Designing a nanobody against HPr

The nanobody covers a mostly helical surface of HPr, a phosphocarrier protein from Bacillota, where hydrophobic side chains lie among polar and positively charged ones.

Target sequence: MKSKIVEVKNATGLHARPASGFAKLATAQKCEVFLEKDGNKINAKSILGILTLAIGQGSKVTIITDGVNEEASLKELVDFVGQLED

Starting nanobody: EVQLVESGGGLVQPGGSLTLSCAASGSISSEMVFAWYRQAPGKKRELVAEINSEGITNYMDSVKGRFTISRDNAKNSVYLQMNSLRAEDTAVYYCAALDIATGLSRPSHWGQGTLVTVSS

Here is the predicted structure of the unmutated complex.
């Protein structure tokens, strides 16, 4: 299991369309993928799950990967969040 | 506007099966995420299963391997096949939809619900 805390800097955060993009990327990973915010952990392959965290601009969230290729998967997911623009 | 109508609920014995259907009508977006939620008496409504526009599915842990969500885009219909039903699956089941183009953080469209009762 690997994890990293990231700050979400884009204006809309992980709302509808960015959440859909994140969930799609997470689903392509061979490992489990979770997001955690404020003690709430959800399956990051679920769009509706991600939305329950209400991740807005400035939020700090933990990305968690667990399983096959977890280190490479974590980097890819962290980069996705860091590259969000709107 | 989008309208969702559920059907297929009923009384079933433990271990039985039911298929729920959700007919979607109106202005259906190509980027709709459909989901089934359920609410048991005295409990919060919970996400059971979801399916995105590309057919990718996710399930709550307690129903994995027993329930299957599917969609038929030609018929604008969403289905929930429920197998190996248990008493704890008793709830009103709601079809819900989110158009990800709207920027909303929760489903914007809900059906009226269909009751599933699993009774031994």
């Amino acid at each position: 299991m690997k994890s990293k805390i990231v700050e979400v800097k884009n204006a809309t955060g992980l709302h509808a369309r960015p959440a859909s993009g994140f969930a799609k990327l997470a689903t392509a990973q061979k490992c489990e993928v979770f997001l955690e915010k404020d003690g709430n952990k959800i399956n990051a392959k679920s769009i509706l799950g991600i939305l329950t965290l209400a991740i807005g601009q400035g939020s700090k969230v933990t990305i968690i990967t667990d399983g096959v290729n977890e280190e490479a998967s974590l980097k890819e997911l962290v980069d996705f969040v860091g590259q969000l623009e709107d | 506007e989008v309208q969702l109508v559920e059907s297929g609920g009923g009384l079933v014995q433990p271990g039985g099966s039911l298929t729920l259907s959700c007919a979607a009508s109106g202005s259906i977006s190509s980027e709709m995420v459909f989901a089934w939620y359920r609410q048991a008496p005295g409990k919060k409504r919970e996400l059971v299963a979801e399916i995105n526009s590309e057919g990718i599915t996710n399930y709550m842990d307690s129903v994995k391997g027993r329930f299957t969500i599917s969609r038929d885009n030609a018929k604008n219909s969403v289905y929930l096949q429920m197998n190996s039903l248990r008493a704890e699956d008793t709830a009103v089941y709601y079809c819900a939809a989110l158009d990800i183009a709207t920027g909303l953080s929760r489903p914007s469209h809900w059906g009226q619900g269909t009751l599933v009762t699993v009774s031994s």

All structures and outcomes here come from computation, so they are plausible predictions that no measurement has confirmed. Numbering runs sequentially along each chain, without an antibody scheme. Substitutions are made in the parent, the best nanobody so far, whose binding loops are CDR1, CDR2 and CDR3.

1. What does E31R/E54L/I100L, one substitution in each loop, do? Prediction: the modelled interface deteriorates. The binder's Glu31 and Glu54 lose their salt bridges to HPr's Arg17 and Lys24, and its new Arg31 puts a positive charge beside that same arginine. Binder Leu100 makes only glancing contacts. Poorer charge pairing is a likely cause.

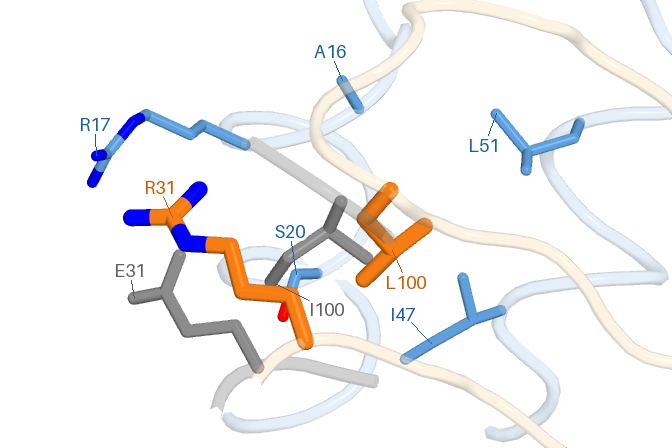
I100L and E31R near HPr's Ala16, Arg17 and Ser20, with old side chains gray, new ones orange and target residues blue. Here and below, any dashes link polar atoms that lie close in one sampled model; the text goes by what most predictions agree on, which may be fewer bonds.

2. How does I100L fare alone? Prediction: it is beneficial, and this design becomes the parent. Leucine rests against HPr's Ala16 as isoleucine did, while binder Asn58 loses a hydrogen bond to the backbone of HPr's Lys45. The contacts do not explain the gain.

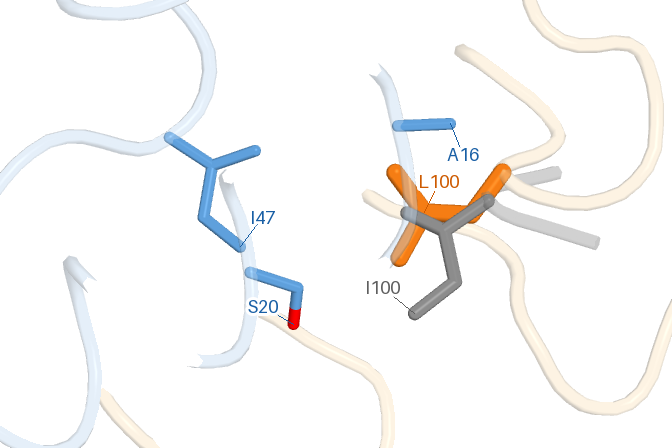
I100L beside HPr's Ala16, Ser20 and Ile47.

3. What follows from L100W/G103Y/S105L in CDR3? Prediction: affinity is expected to fall sharply. The parent's residues lie by HPr's Ala16 and Leu51, but the variant cannot be placed reliably on the target. All three side chains grow, so crowding is possible.

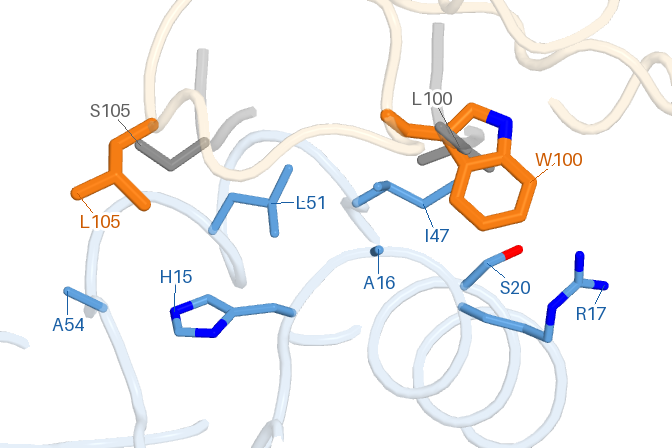
L100W and S105L with HPr's Ala16, Ser20 and Leu51.

4. What about L104W, also in CDR3? Prediction: it is neutral, and the parent stays. Leucine only grazes HPr's Leu51, whereas tryptophan lies against the target's Thr12 and His15, hydrogen-bonds to that histidine, and adds a backbone hydrogen bond with HPr's Ala16. Extra contacts need not make a better design.

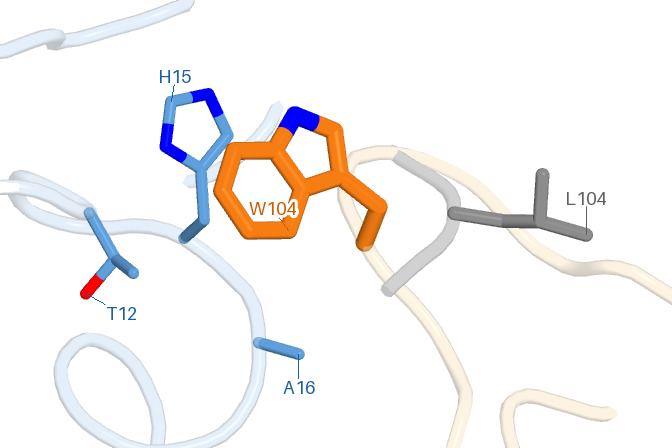
L104W beside HPr's Thr12, His15 and Ala16.

5. How does a charge introduced by L100E affect things? Prediction: the design comes out far behind. Glutamate gives up leucine's contact with HPr's Ala16, instead meeting the target's Ile47 and hydrogen-bonding to its Ser20. That bond probably cannot repay the cost of drawing a charge partly out of water.

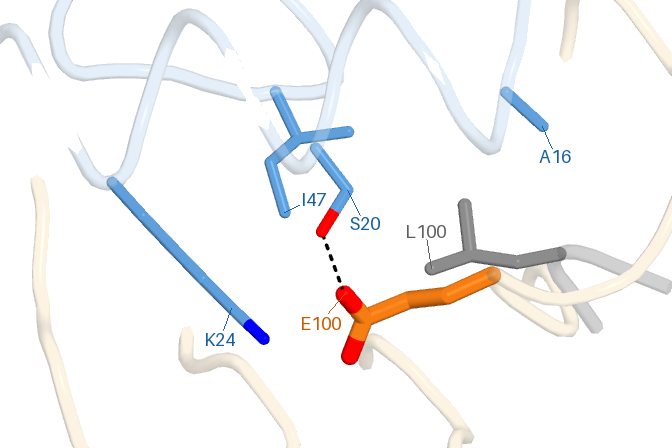
L100E among HPr's Ala16, Ser20, Lys24 and Ile47.

6. What happens with E50I in CDR2? Prediction: it is strongly deleterious. Binder Glu50 hydrogen-bonds to HPr's Ser46 and to the target backbone at Ile47 and Leu48. An isoleucine side chain can make none of these bonds, and no dependable binding arrangement emerges.

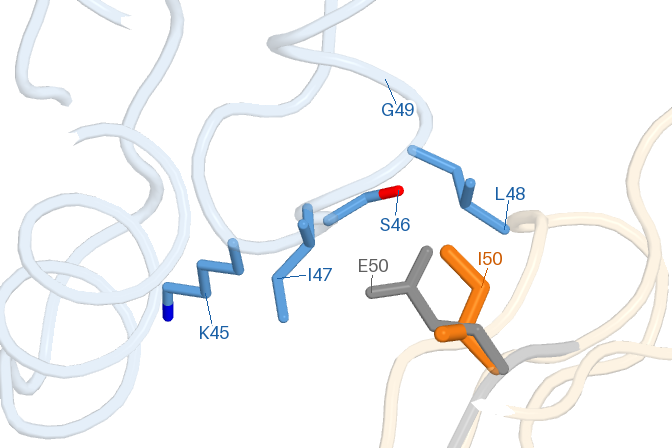
E50I, laid onto the parent's pose, near HPr's Ser46, Ile47 and Leu48.

7. And E50W at the same position? Prediction: modelled binding is again greatly reduced, with the nanobody's placement uncertain. A carboxylate suits backbone NH groups because it accepts their hydrogen bonds, a role that tryptophan, like isoleucine, presumably leaves unfilled.

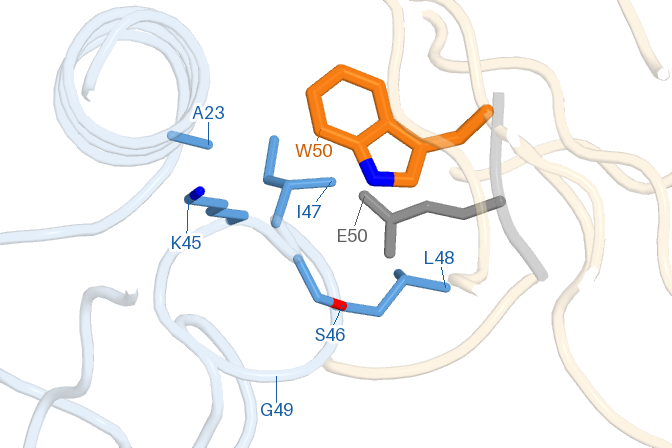
E50W near HPr's Ser46, Ile47 and Leu48.

8. Where does N52T/N58F/G103R lead? Prediction: the modelled interface improves, giving a new parent. In CDR2, Phe58 trades a hydrogen bond to HPr's Asn43 for ring contact along the target's Asn43, Lys45 and Ser46. In CDR3, Arg103 reaches HPr's Thr12, while binder position 52 remains marginal. Binder Leu100 also gains contact with HPr's Ser20. No single substitution can take the credit.

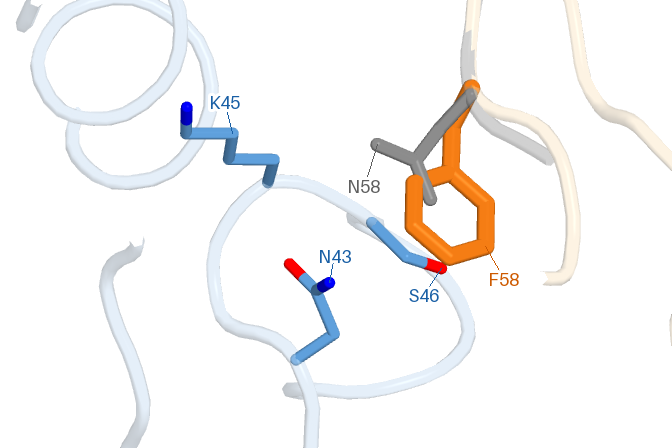
N58F beside HPr's Asn43, Lys45 and Ser46.

9. What is the effect of F58W/A101L/T102A? Prediction: computed affinity falls. Binder Trp58 covers the same target residues as phenylalanine, and the two CDR3 positions make little or no contact. Elsewhere, the salt bridge to HPr's Lys24 and binder Leu100's contact with HPr's Ser20 disappear, suggesting a shifted fit.

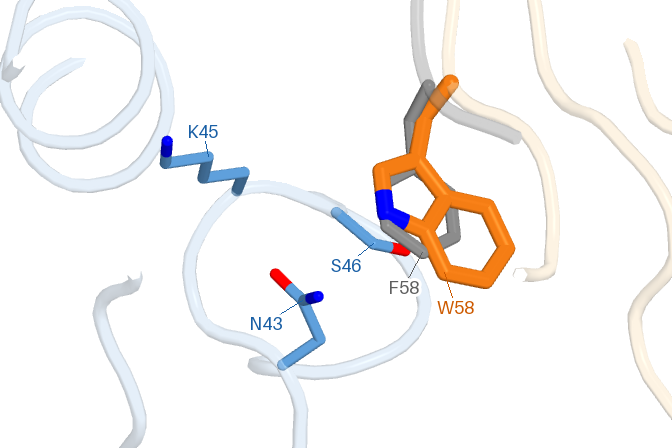
F58W beside HPr's Asn43, Lys45 and Ser46.

10. How does I56F in CDR2 compare? Prediction: modelled binding is essentially unchanged, and the substitution is not kept. The ring retains isoleucine's contact with HPr's Lys24 and extends along that helix to Thr27, so there seems to be room for it.

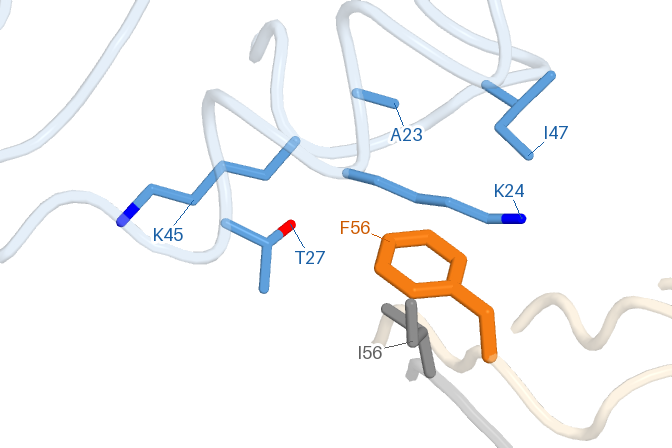
I56F near HPr's Ala23, Lys24 and Thr27.

11. What comes of I56T/L104F/S105I? Prediction: the combination is deleterious. Binder Thr56 loses the contact with HPr's Lys24 and only brushes the target's Thr27, while the larger CDR3 residues still just skim HPr's Leu51. Packing appears to be lost without compensation.

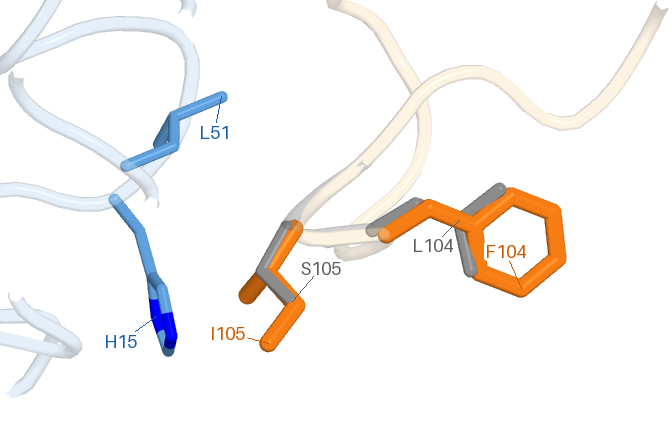
S105I and L104F near HPr's His15 and Leu51.

12. How does E31N/L104Y/S105T turn out? Prediction: it comes out behind the parent. The salt bridge to HPr's Arg17 becomes a hydrogen bond from the binder's uncharged Asn31. Binder Thr105 settles against HPr's Leu51, which binder Tyr104 hardly reaches. The lost charge pair may outweigh the added packing.

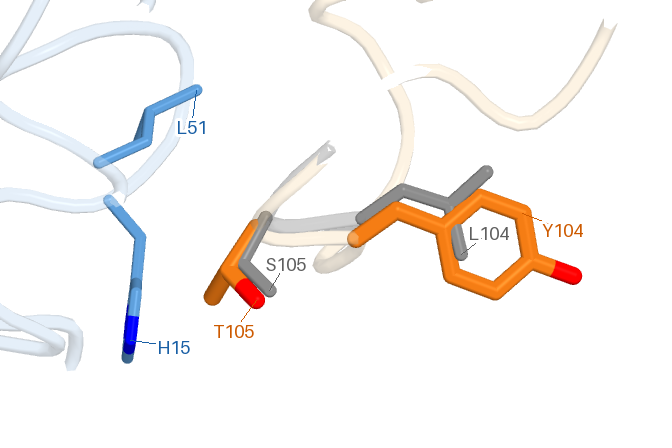
S105T and L104Y near HPr's His15 and Leu51.

13. What does I28V do in CDR1? Prediction: it is neutral, leaving the parent in place. Neither side chain keeps up any contact with HPr, which is probably why removing one carbon matters little.

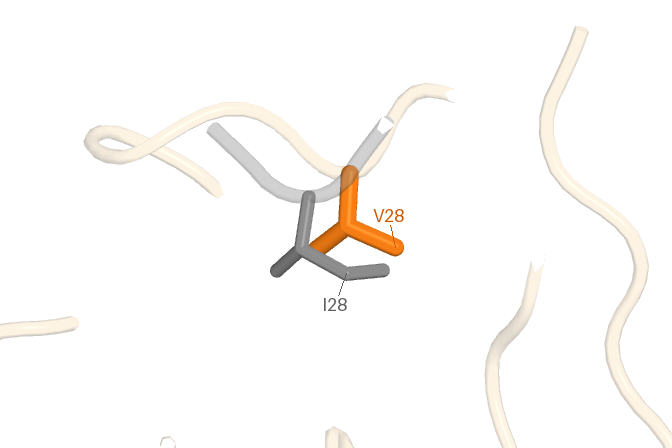
I28V, with no target residue close enough to draw.

14. What about I56L/T102E/R103H? Prediction: computed affinity stays about level, and the parent is retained. Binder Leu56 touches HPr's Thr27 as well as its Lys24, but binder His103 meets HPr's Thr12 more loosely than arginine did. Binder position 102 stays peripheral. Small gains and losses may cancel.

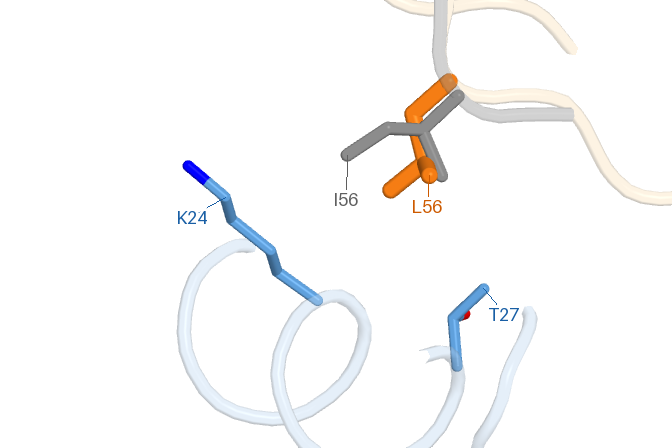
I56L beside HPr's Lys24 and Thr27.

15. How does E54I in CDR2 fare? Prediction: modelled binding is reduced. Isoleucine has no lasting contact to replace the salt bridge with HPr's Lys24, and binder Ile56 loses touch with that lysine too. This single substitution supports a role for the charge pair.

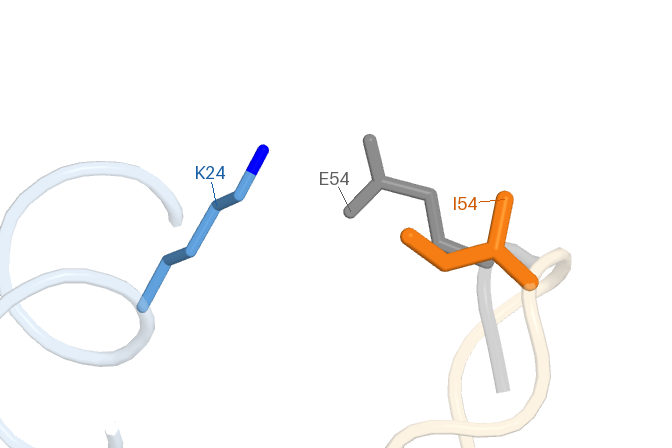
E54I near HPr's Lys24.

16. What results from V33L/L100W/L104F? Prediction: the modelled interface deteriorates severely. Leu33 in CDR1 gains contact with HPr's Ile47 and Leu48, while binder Trp100 keeps the target's Ser20 but loses its Ala16. Binder Phe104 adds little. The binder's Glu54 salt bridge also goes, along with some packing by its Glu50 and Leu98, perhaps because added bulk displaces them.

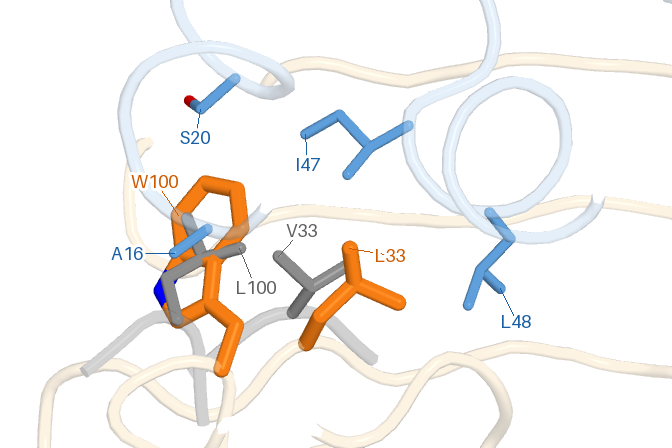
L100W and V33L with HPr's Ala16, Ser20, Ile47 and Leu48.

17. Where does L100T leave the design? Prediction: it trails the parent. Threonine still meets HPr's Ala16 and adds a backbone hydrogen bond with the target's Arg17, but loses contact with its Ser20. A smaller, more polar side chain seems to fill this spot less well than leucine.

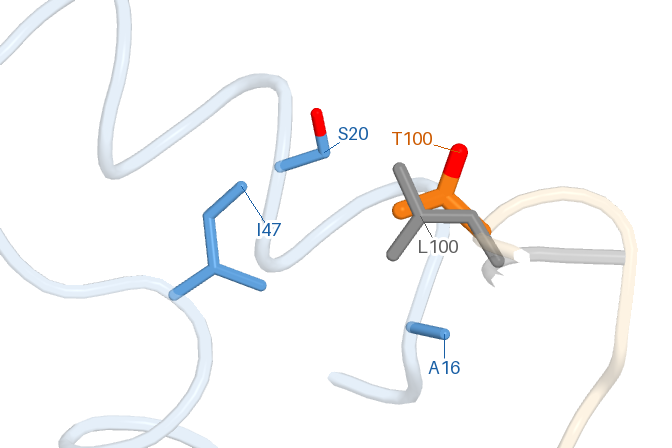
L100T beside HPr's Ala16, Ser20 and Ile47.

18. What happens with I56F/T102S/S105T? Prediction: computed affinity rises, and all three are kept. Binder Phe56 spans HPr's Ala23, Lys24, Thr27 and Ile47, and binder Thr105 fits against HPr's Leu51 and Ala54; binder Ser102 stays marginal. The binder's Val33 and Leu98 gain contacts as its Leu100 and Pro107 lose some. Since I56F alone is neutral, the benefit seems to need at least one of its companions.

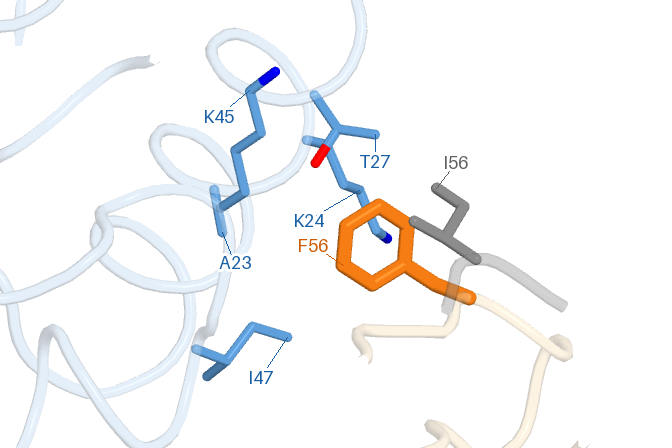
I56F among HPr's Ala23, Lys24, Thr27 and Ile47.

Design 18 is the best overall, carrying N52T/I56F/N58F/I100L/T102S/G103R/S105T. It comes out far ahead of the start in the prediction, with a confidently modelled interface.

Final nanobody: EVQLVESGGGLVQPGGSLTLSCAASGSISSEMVFAWYRQAPGKKRELVAEITSEGFTFYMDSVKGRFTISRDNAKNSVYLQMNSLRAEDTAVYYCAALDLASRLTRPSHWGQGTLVTVSS

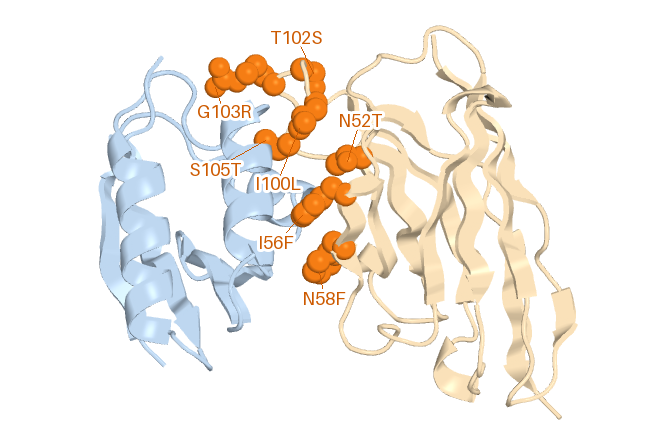
The final complex, with HPr pale blue, the nanobody pale orange and side chains that differ from the start as orange spheres.

The predictions favor a binder that combines well-placed acidic residues with fitted hydrophobic packing. Binder Glu50 hydrogen-bonds to HPr's Ser46 and the adjacent backbone, while binder Glu31 and Glu54 pair with HPr's Arg17 and Lys24. The binder's Val33 and Leu98, with its framework residues Tyr37 and Leu47, surround HPr's Leu48.

At binder position 100, leucine does best among the residues tried. Phenylalanines at 56 and 58, arginine at 103 and threonine at 105 are favored as parts of combinations. The predictions argue against removing those three glutamates, putting an acidic or small polar residue at 100, or enlarging several side chains at once with tryptophan at that position.